The target is the transcription-repair coupling factor, or possibly just one domain of it. Its binding site is mostly helical, with adjoining loops, and mixes nonpolar and polar side chains. The binder is a 94-residue minibinder that meets this site with two helices.

Target sequence: MSYTYLTAQQLAEKIQYDARTIRNQMKDSIFIEGVHYIRPFGGRKILFVWERIETEMLKFTGLSMDALQ

Starting binder: MSLEELRDHQDFAAYFMRAKLRELRRRLDRLRAAGASEAAVENVRSKMRLLRSAQRRGQRKFARMFRALGGEPSPEALAVDAEFEAEHRRIMAE

Co-folded model of the target and the binder:
Amino acid sequence: MSYTYLTAQQLAEKIQYDARTIRNQMKDSIFIEGVHYIRPFGGRKILFVWERIETEMLKFTGLSMDALQ
Amino acid sequence: MSLEELRDHQDFAAYFMRAKLRELRRRLDRLRAAGASEAAVENVRSKMRLLRSAQRRGQRKFARMFRALGGEPSPEALAVDAEFEAEHRRIMAE
Repeated sequence: MSYTYLTAQQLAEKIQYDARTIRNQMKDSIFIEGVHYIRPFGGRKILFVWERIETEMLKFTGLSMDALQ
Repeated sequence: MSLEELRDHQDFAAYFMRAKLRELRRRLDRLRAAGASEAAVENVRSKMRLLRSAQRRGQRKFARMFRALGGEPSPEALAVDAEFEAEHRRIMAE
């Protein structure tokens, strides 16, 4: 399985939500570096791992990714 | 976790669930356009029912968390959840 890497803007567009909120609040409160996002260049650039975000959000509701495949 | 952070989490969750329903709807539409079997169509509709049940569980979890913090849920998230429920009802009636 390969991961889908998304910028905050791409993630926001994918779920039609505000990119600034994703960068500033979701990144610092519910998403964990090395799990849901990475810093591929060691700096401020962030890529979210879509499949890890899906797993986390479905897990919150008690649903596995496999159930929706 | 502050109330504002919880509302942001609730908003993200609501939009995420709406996106998942839209994804399943596109899959359903593609299957119907391709003349797929009733079994293939029902398999997708079954996943939509699972997603609706998950959405309700998520709503109950947020309600408990807001009660614990003594705050009000996000009106934006509630509106998106209502949109999800209406669309799900329409799909199931087709």

All structures here are computer models of the pair, and every binding outcome is a prediction drawn from them, not a measurement. Each mutant carries replacements in the binder and is compared with the template, meaning the best design so far.

## Mutant 1: positions 12, 50 and 51

Q: Is Phe12His/Leu50Glu/Leu51Met a predicted gain, loss or neutral change for binding?

A: A large loss, with no reliable placement on the target. The template's Phe12, in the first helix, fills a pocket that includes target Leu11, Ile15, Met26, Phe31, Ile53 and Met57. Leu50 and Leu51, in the second helix, only graze the target around its Leu63. Polar histidine may suit that pocket poorly, but the three effects cannot be separated.

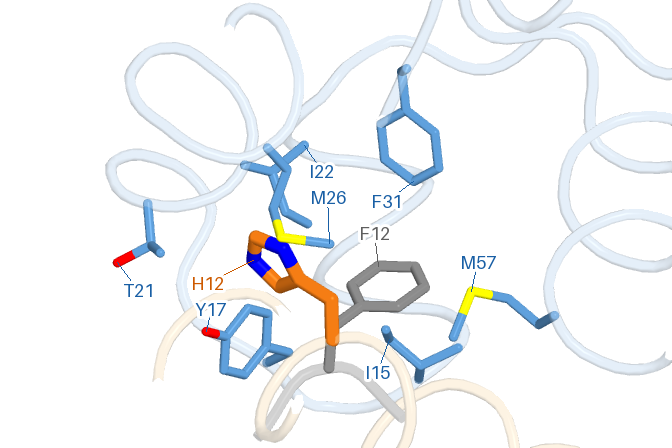
Phe12His laid onto the template's pose near target Ile15, Met26 and Phe31, with the old side chain gray, the new one orange and target residues blue. In every panel, a dashed line is a polar contact in that particular model; some don't hold up in repeat predictions, and the text doesn't count them.

## Mutant 2: positions 27, 54 and 62

Q: Would Arg27Tyr/Ala54Lys/Phe62Tyr be expected to bind better or worse than the template?

A: Far worse, and the modelled arrangement is uncertain. In the template, Arg27 hydrogen-bonds to the backbone of target Leu68, Ala54 rests against target Thr61 and Leu63, and Phe62 meets target Phe60. Lysine could crowd the space alanine occupies, though any of the replacements might be responsible.

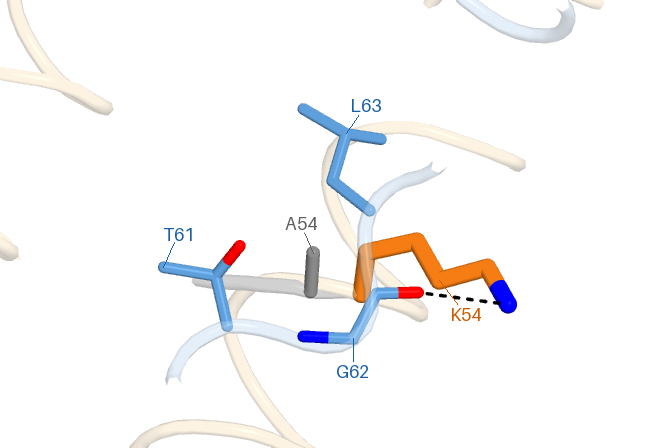
Ala54Lys beside target Thr61, Gly62 and Leu63.

## Mutant 3: position 51

Q: How would you describe the predicted impact of Leu51Val on binding?

A: Negative, most likely. Leucine brushes target Leu63 and Leu68, whereas valine settles against Leu68 alone. Valine's shorter reach or weaker preference for helices may be the cost.

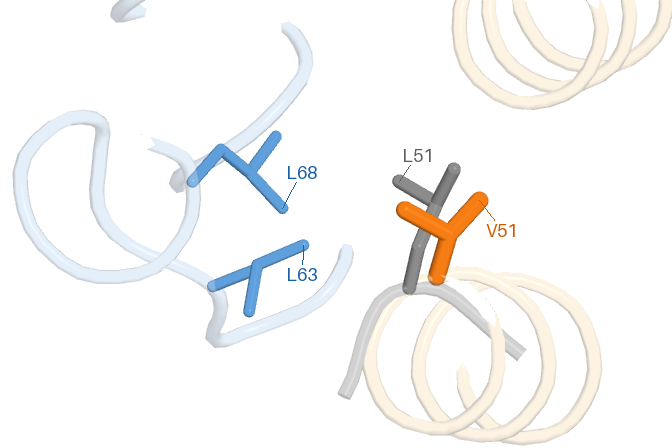
Leu51Val with target Leu63 and Leu68.

## Mutant 4: position 51

Q: Gain, loss or neutral: what is the binding prediction for Leu51Asn?

A: A large loss, with no dependable docking. Asparagine brings a polar amide to a spot beside target Leu63 and Leu68. Since valine costs less, nonpolar character seems to matter here, perhaps partly for the binder's own fold.

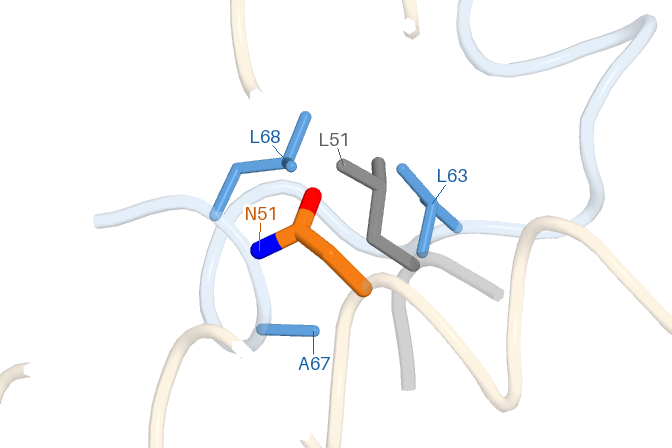
Leu51Asn near target Leu63, Ala67 and Leu68.

## Mutant 5: position 12

Q: Should Phe12Tyr bind better or worse than the template, according to the models?

A: Much worse, and no trustworthy complex emerges. Tyrosine adds only a hydroxyl, but the binder's Phe12 is enclosed by largely nonpolar target side chains. That pocket probably lacks the room or the hydrogen-bond partner a hydroxyl needs.

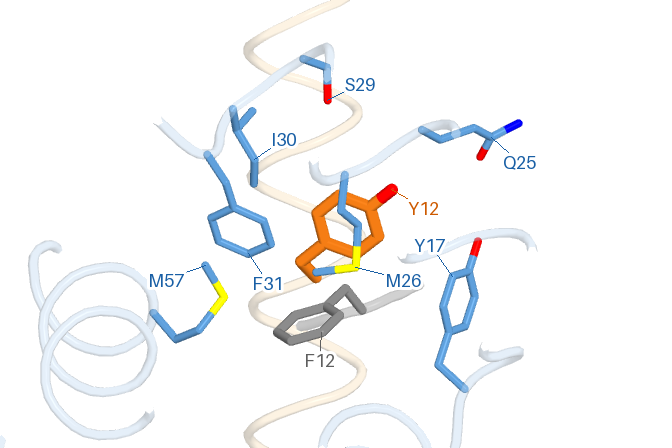
Phe12Tyr among target Tyr17, Met26, Ile30, Phe31 and Met57.

## Mutant 6: position 20

Q: What impact is Lys20Glu expected to have on binding?

A: Strongly negative, most likely, leaving the binder's position unresolved. Lys20, in the first helix, forms a salt bridge with target Glu54. Reversing the charge presumably turns attraction into repulsion, especially with the binder's Glu23 already nearby.

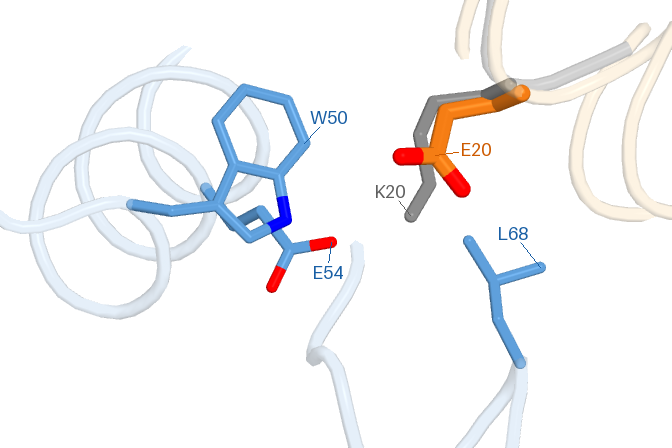
Lys20Glu with target Trp50, Glu54 and Leu68.

## Mutant 7: position 11

Q: Would you label Asp11Arg a gain, a loss or neutral for predicted binding?

A: A gain, and this mutant becomes the template. Both side chains lie against target Tyr17, while the binder's Asp8 loosens its contact with target Thr21. Arginine can interact well with aromatic rings, but the contacts do not explain the improvement.

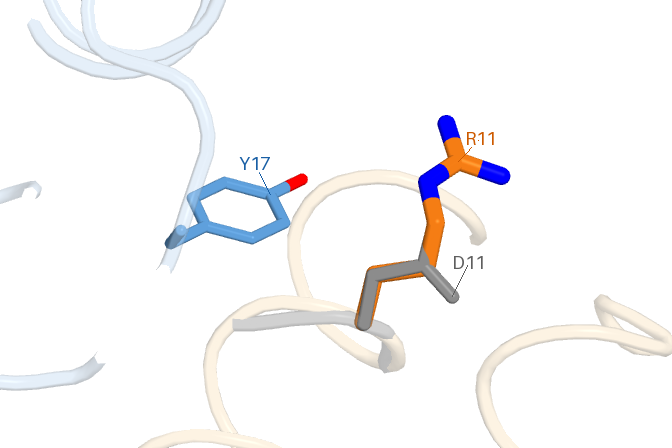
Asp11Arg beside target Tyr17.

## Mutant 8: position 61

Q: Is Lys61Asn predicted to bind better or worse than the template?

A: Worse. Lys61, in the second helix, hydrogen-bonds to the backbone of target Phe60 and also lies along that residue. Asparagine keeps only the bond, suggesting that lysine's long carbon chain is useful. The binder's Arg11 also leaves target Tyr17, and new contacts, including a hydrogen bond from binder Asp8 to target Ser29, do not compensate.

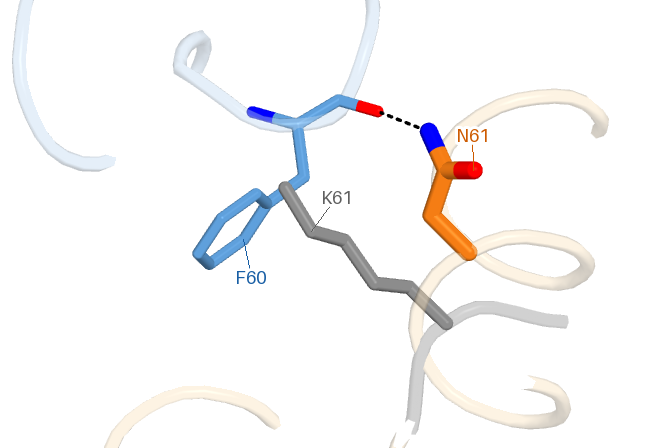
Lys61Asn next to target Phe60.

## Mutant 9: position 16

Q: How would you describe the modelled effect of Phe16Asn on binding?

A: Very negative, most likely, with no convincing fit. One helical turn from Phe12, the binder's Phe16 covers target Trp50, Glu54, Met57 and Leu58. A small polar side chain probably cannot shield this mainly hydrophobic surface.

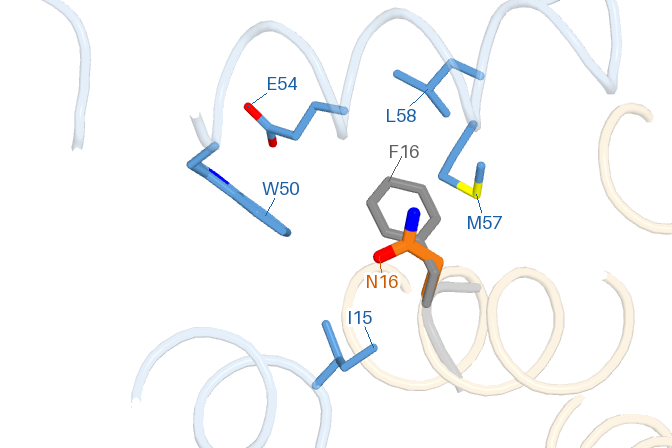
Phe16Asn laid onto the template's pose, near target Trp50, Met57 and Leu58.

## Mutant 10: position 57

Q: Does Arg57Ala count as a gain, a loss or neutral in predicted binding?

A: A loss. The binder's Arg57 reaches from the second helix to hydrogen-bond with the backbone of target Thr61. Alanine hardly reaches that residue and has no side-chain donor, which plausibly explains the decline.

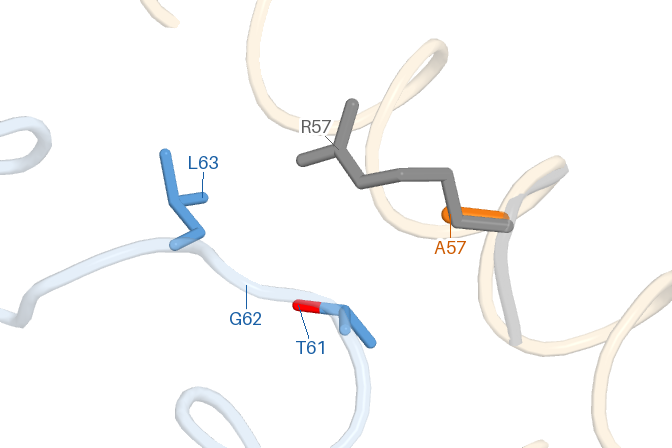
Arg57Ala near target Thr61, Gly62 and Leu63.

## Mutant 11: positions 11, 19 and 51

Q: Would Arg11Glu/Ala19Met/Leu51Glu be expected to bind better or worse than the template?

A: Far worse, and the models cannot place it with confidence. In the template, Arg11 contacts target Tyr17, Ala19 contacts target Ile15, and Leu51 skims target Leu63 and Leu68. A charge at 51 is a plausible cause, given the asparagine result, but the other replacements may contribute.

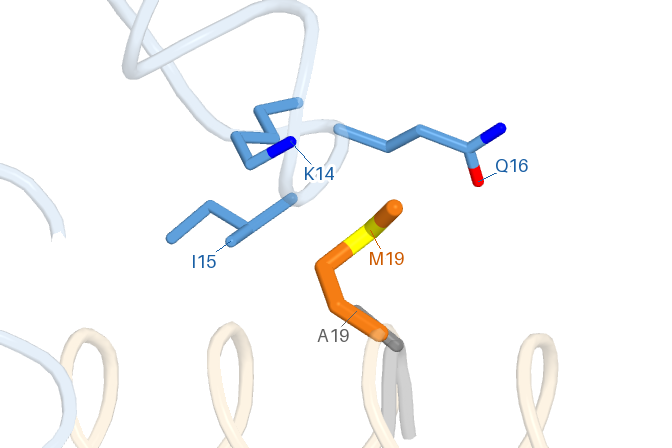
Ala19Met laid onto the template's pose, beside target Lys14, Ile15 and Gln16.

## Mutant 12: position 13

Q: What is the predicted impact of Ala13Met on binding?

A: Positive, most likely, so Met13 is carried forward. Alanine, in the first helix, only grazes target Met57, while methionine nestles against target Met57, Phe60 and Thr61. Its flexible, nonpolar chain appears to fill space that alanine leaves empty.

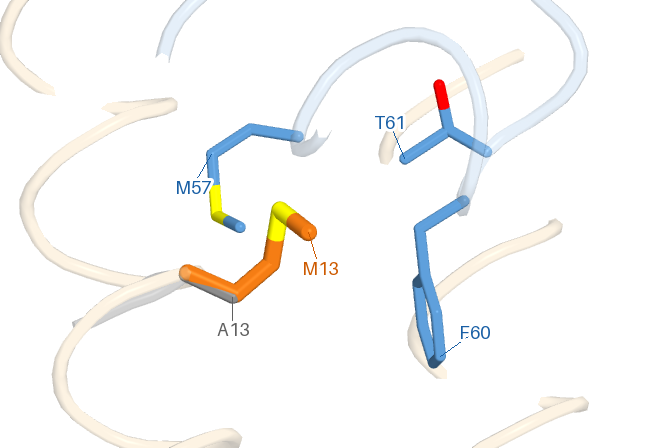
Ala13Met with target Met57, Phe60 and Thr61.

## Mutant 13: positions 8, 9 and 11

Q: Is Asp8Leu/His9Leu/Arg11Asp a predicted gain, loss or neutral change?

A: A gain, and the template takes all three replacements. Leu8 sits against target Gln25 and Met26, which aspartate only brushed. Leu9 keeps histidine's contact with target Ile30 and trades target Phe60 for Met57. The restored Asp11 has only slight contact with target Tyr17 and Met26, and binder Phe12 gains target Ile30 while losing Tyr17 and Ile22. The leucines may extend the hydrophobic face, but no replacement can be credited alone.

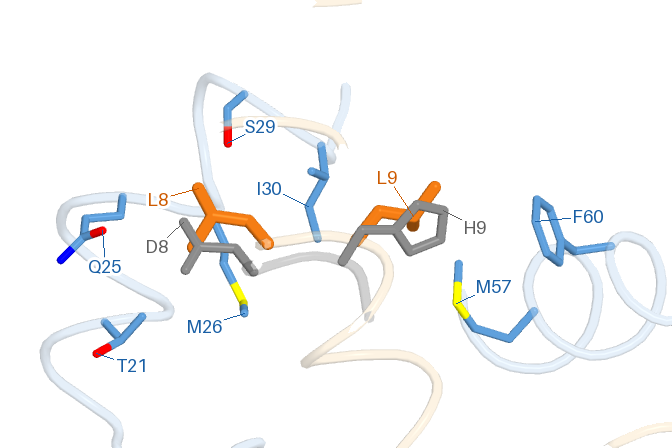
Asp8Leu/His9Leu near target Gln25, Met26, Ile30 and Met57.

## Mutant 14: position 64

Q: Do the models have Arg64Glu binding better or worse than the template?

A: Neither; about the same, so the template stays. This second-helix position makes no lasting contact with the target in either form, which probably explains why reversing its charge matters so little.

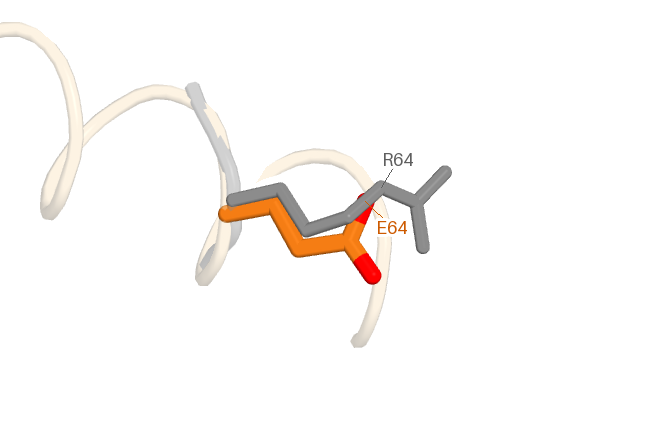
Arg64Glu, with no target residue close enough to be drawn.

## Mutant 15: position 19

Q: How would you describe the expected effect of Ala19Val on binding?

A: Negligible, most likely, and Ala19 is retained. Valine keeps the contact with target Ile15 and adds target Trp50, while the binder's Tyr15 also reaches target Ile15. There seems to be room for a slightly larger residue, but no clear reward.

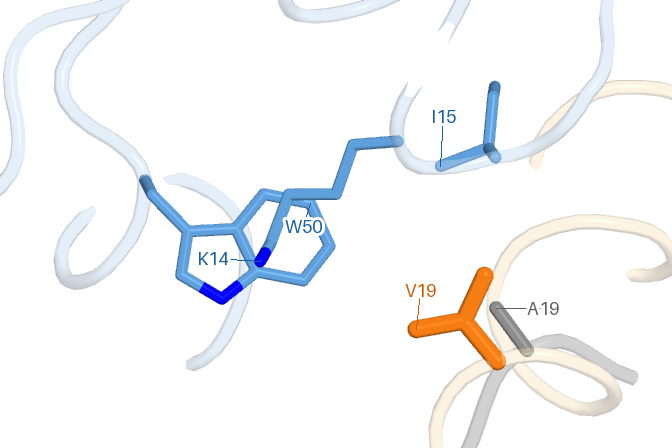
Ala19Val with target Lys14, Ile15 and Trp50.

## Mutant 16: positions 11, 22 and 62

Q: Gain, loss or neutral: how is Asp11Asn/Arg22His/Phe62Tyr predicted to affect binding?

A: A loss. Arg22 hydrogen-bonds to target Gln16, which the shorter histidine scarcely reaches. Asn11 leans on target Tyr17, Tyr62 keeps the contact with target Phe60, and binder Leu9 loses target Met57. The missing hydrogen bond is a reasonable suspect, though it is not tested alone.

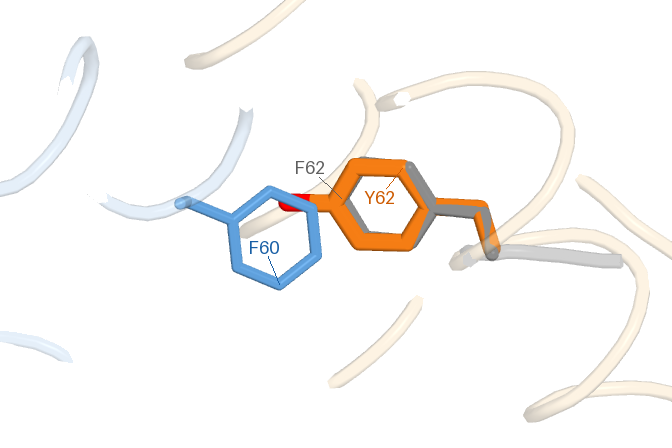
Phe62Tyr beside target Phe60.

## Mutant 17: position 12

Q: Is Phe12Thr expected to bind better or worse than the template?

A: Far worse. Threonine still reaches target Met26 and Met57 but gives up Leu11, Ile15, Ile30, Phe31 and Ile53. Nearby contacts slip too, including binder Leu9 with target Met57 and binder Met13 with target Thr61. Together with the tyrosine result, this suggests a pocket that needs both bulk and a nonpolar ring.

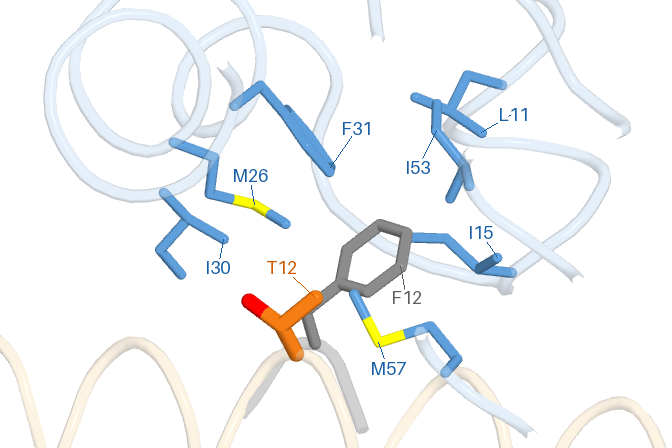
Phe12Thr amid target Leu11, Ile15, Met26, Phe31, Ile53 and Met57.

## Mutant 18: position 9

Q: What impact is predicted for Leu9Phe?

A: Negligible, most likely, and Leu9 remains. Phenylalanine keeps target Ile30 and Met57 and adds target Phe60, but the binder's Met13 loses target Thr61. These shifts may offset each other, and either hydrophobic residue seems acceptable.

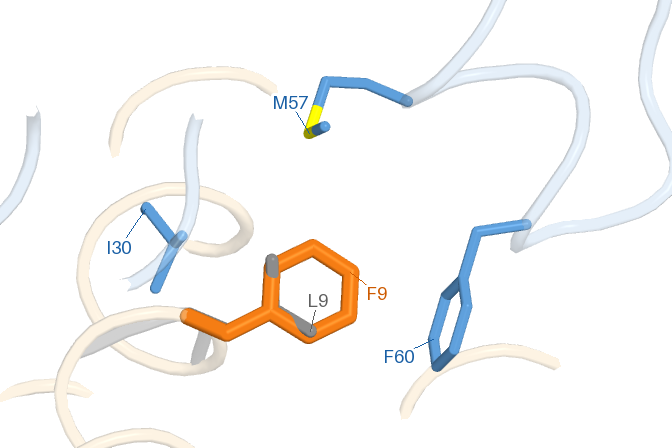
Leu9Phe with target Ile30, Met57 and Phe60.

## Mutant 19: position 8

Q: Would you label Leu8Trp a gain, a loss or neutral for predicted binding?

A: A loss. Tryptophan keeps target Gln25 and Met26 and spreads onto Thr21, Ser29 and Phe31. However, binder Leu9 loses target Met57, binder Phe12 trades target Leu11 for Tyr17, and binder Glu5 moves close to the like-charged target Asp28. The bulky ring may unsettle the helix, so broader contact need not mean a better fit.

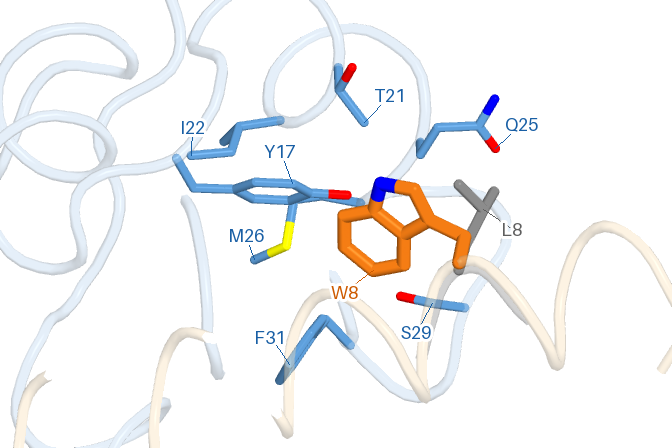
Leu8Trp near target Thr21, Gln25, Met26, Ser29 and Phe31.

## The final design

The best design is mutant 13, which is predicted to bind far better than the start and has a confidently modelled interface. It differs from the start by Asp8Leu/His9Leu/Ala13Met, with position 11 back at aspartate.

Final binder: MSLEELRLLQDFMAYFMRAKLRELRRRLDRLRAAGASEAAVENVRSKMRLLRSAQRRGQRKFARMFRALGGEPSPEALAVDAEFEAEHRRIMAE

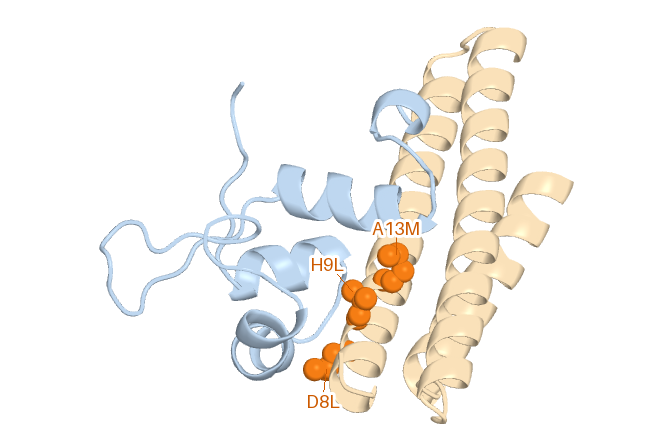
The whole final complex, with the target pale blue, the binder pale orange and side chains that differ from the start as orange spheres.

The predictions favor a continuous hydrophobic face on the binder's first helix. Phe12 fills the pocket around target Ile15, Met26, Phe31 and Ile53, and Phe16 covers target Trp50, Met57 and Leu58. Beside them, the models prefer methionine to alanine at 13, and accept leucine at 8 and leucine or phenylalanine at 9. On the second helix they favor keeping Leu51, despite its light contact.

Around that face, the predictions favor long, positively charged binder side chains: Lys20 for target Glu54, and Arg57 and Lys61 for the backbone of target Thr61 and Phe60. Binder Arg22 and Arg27 also form hydrogen bonds, though neither is tested alone. The replacements to avoid, by these predictions, are polar or small residues at 12, 16 and 51, a negative charge at 20, shortened side chains at 57 and 61, and tryptophan's bulk at 8.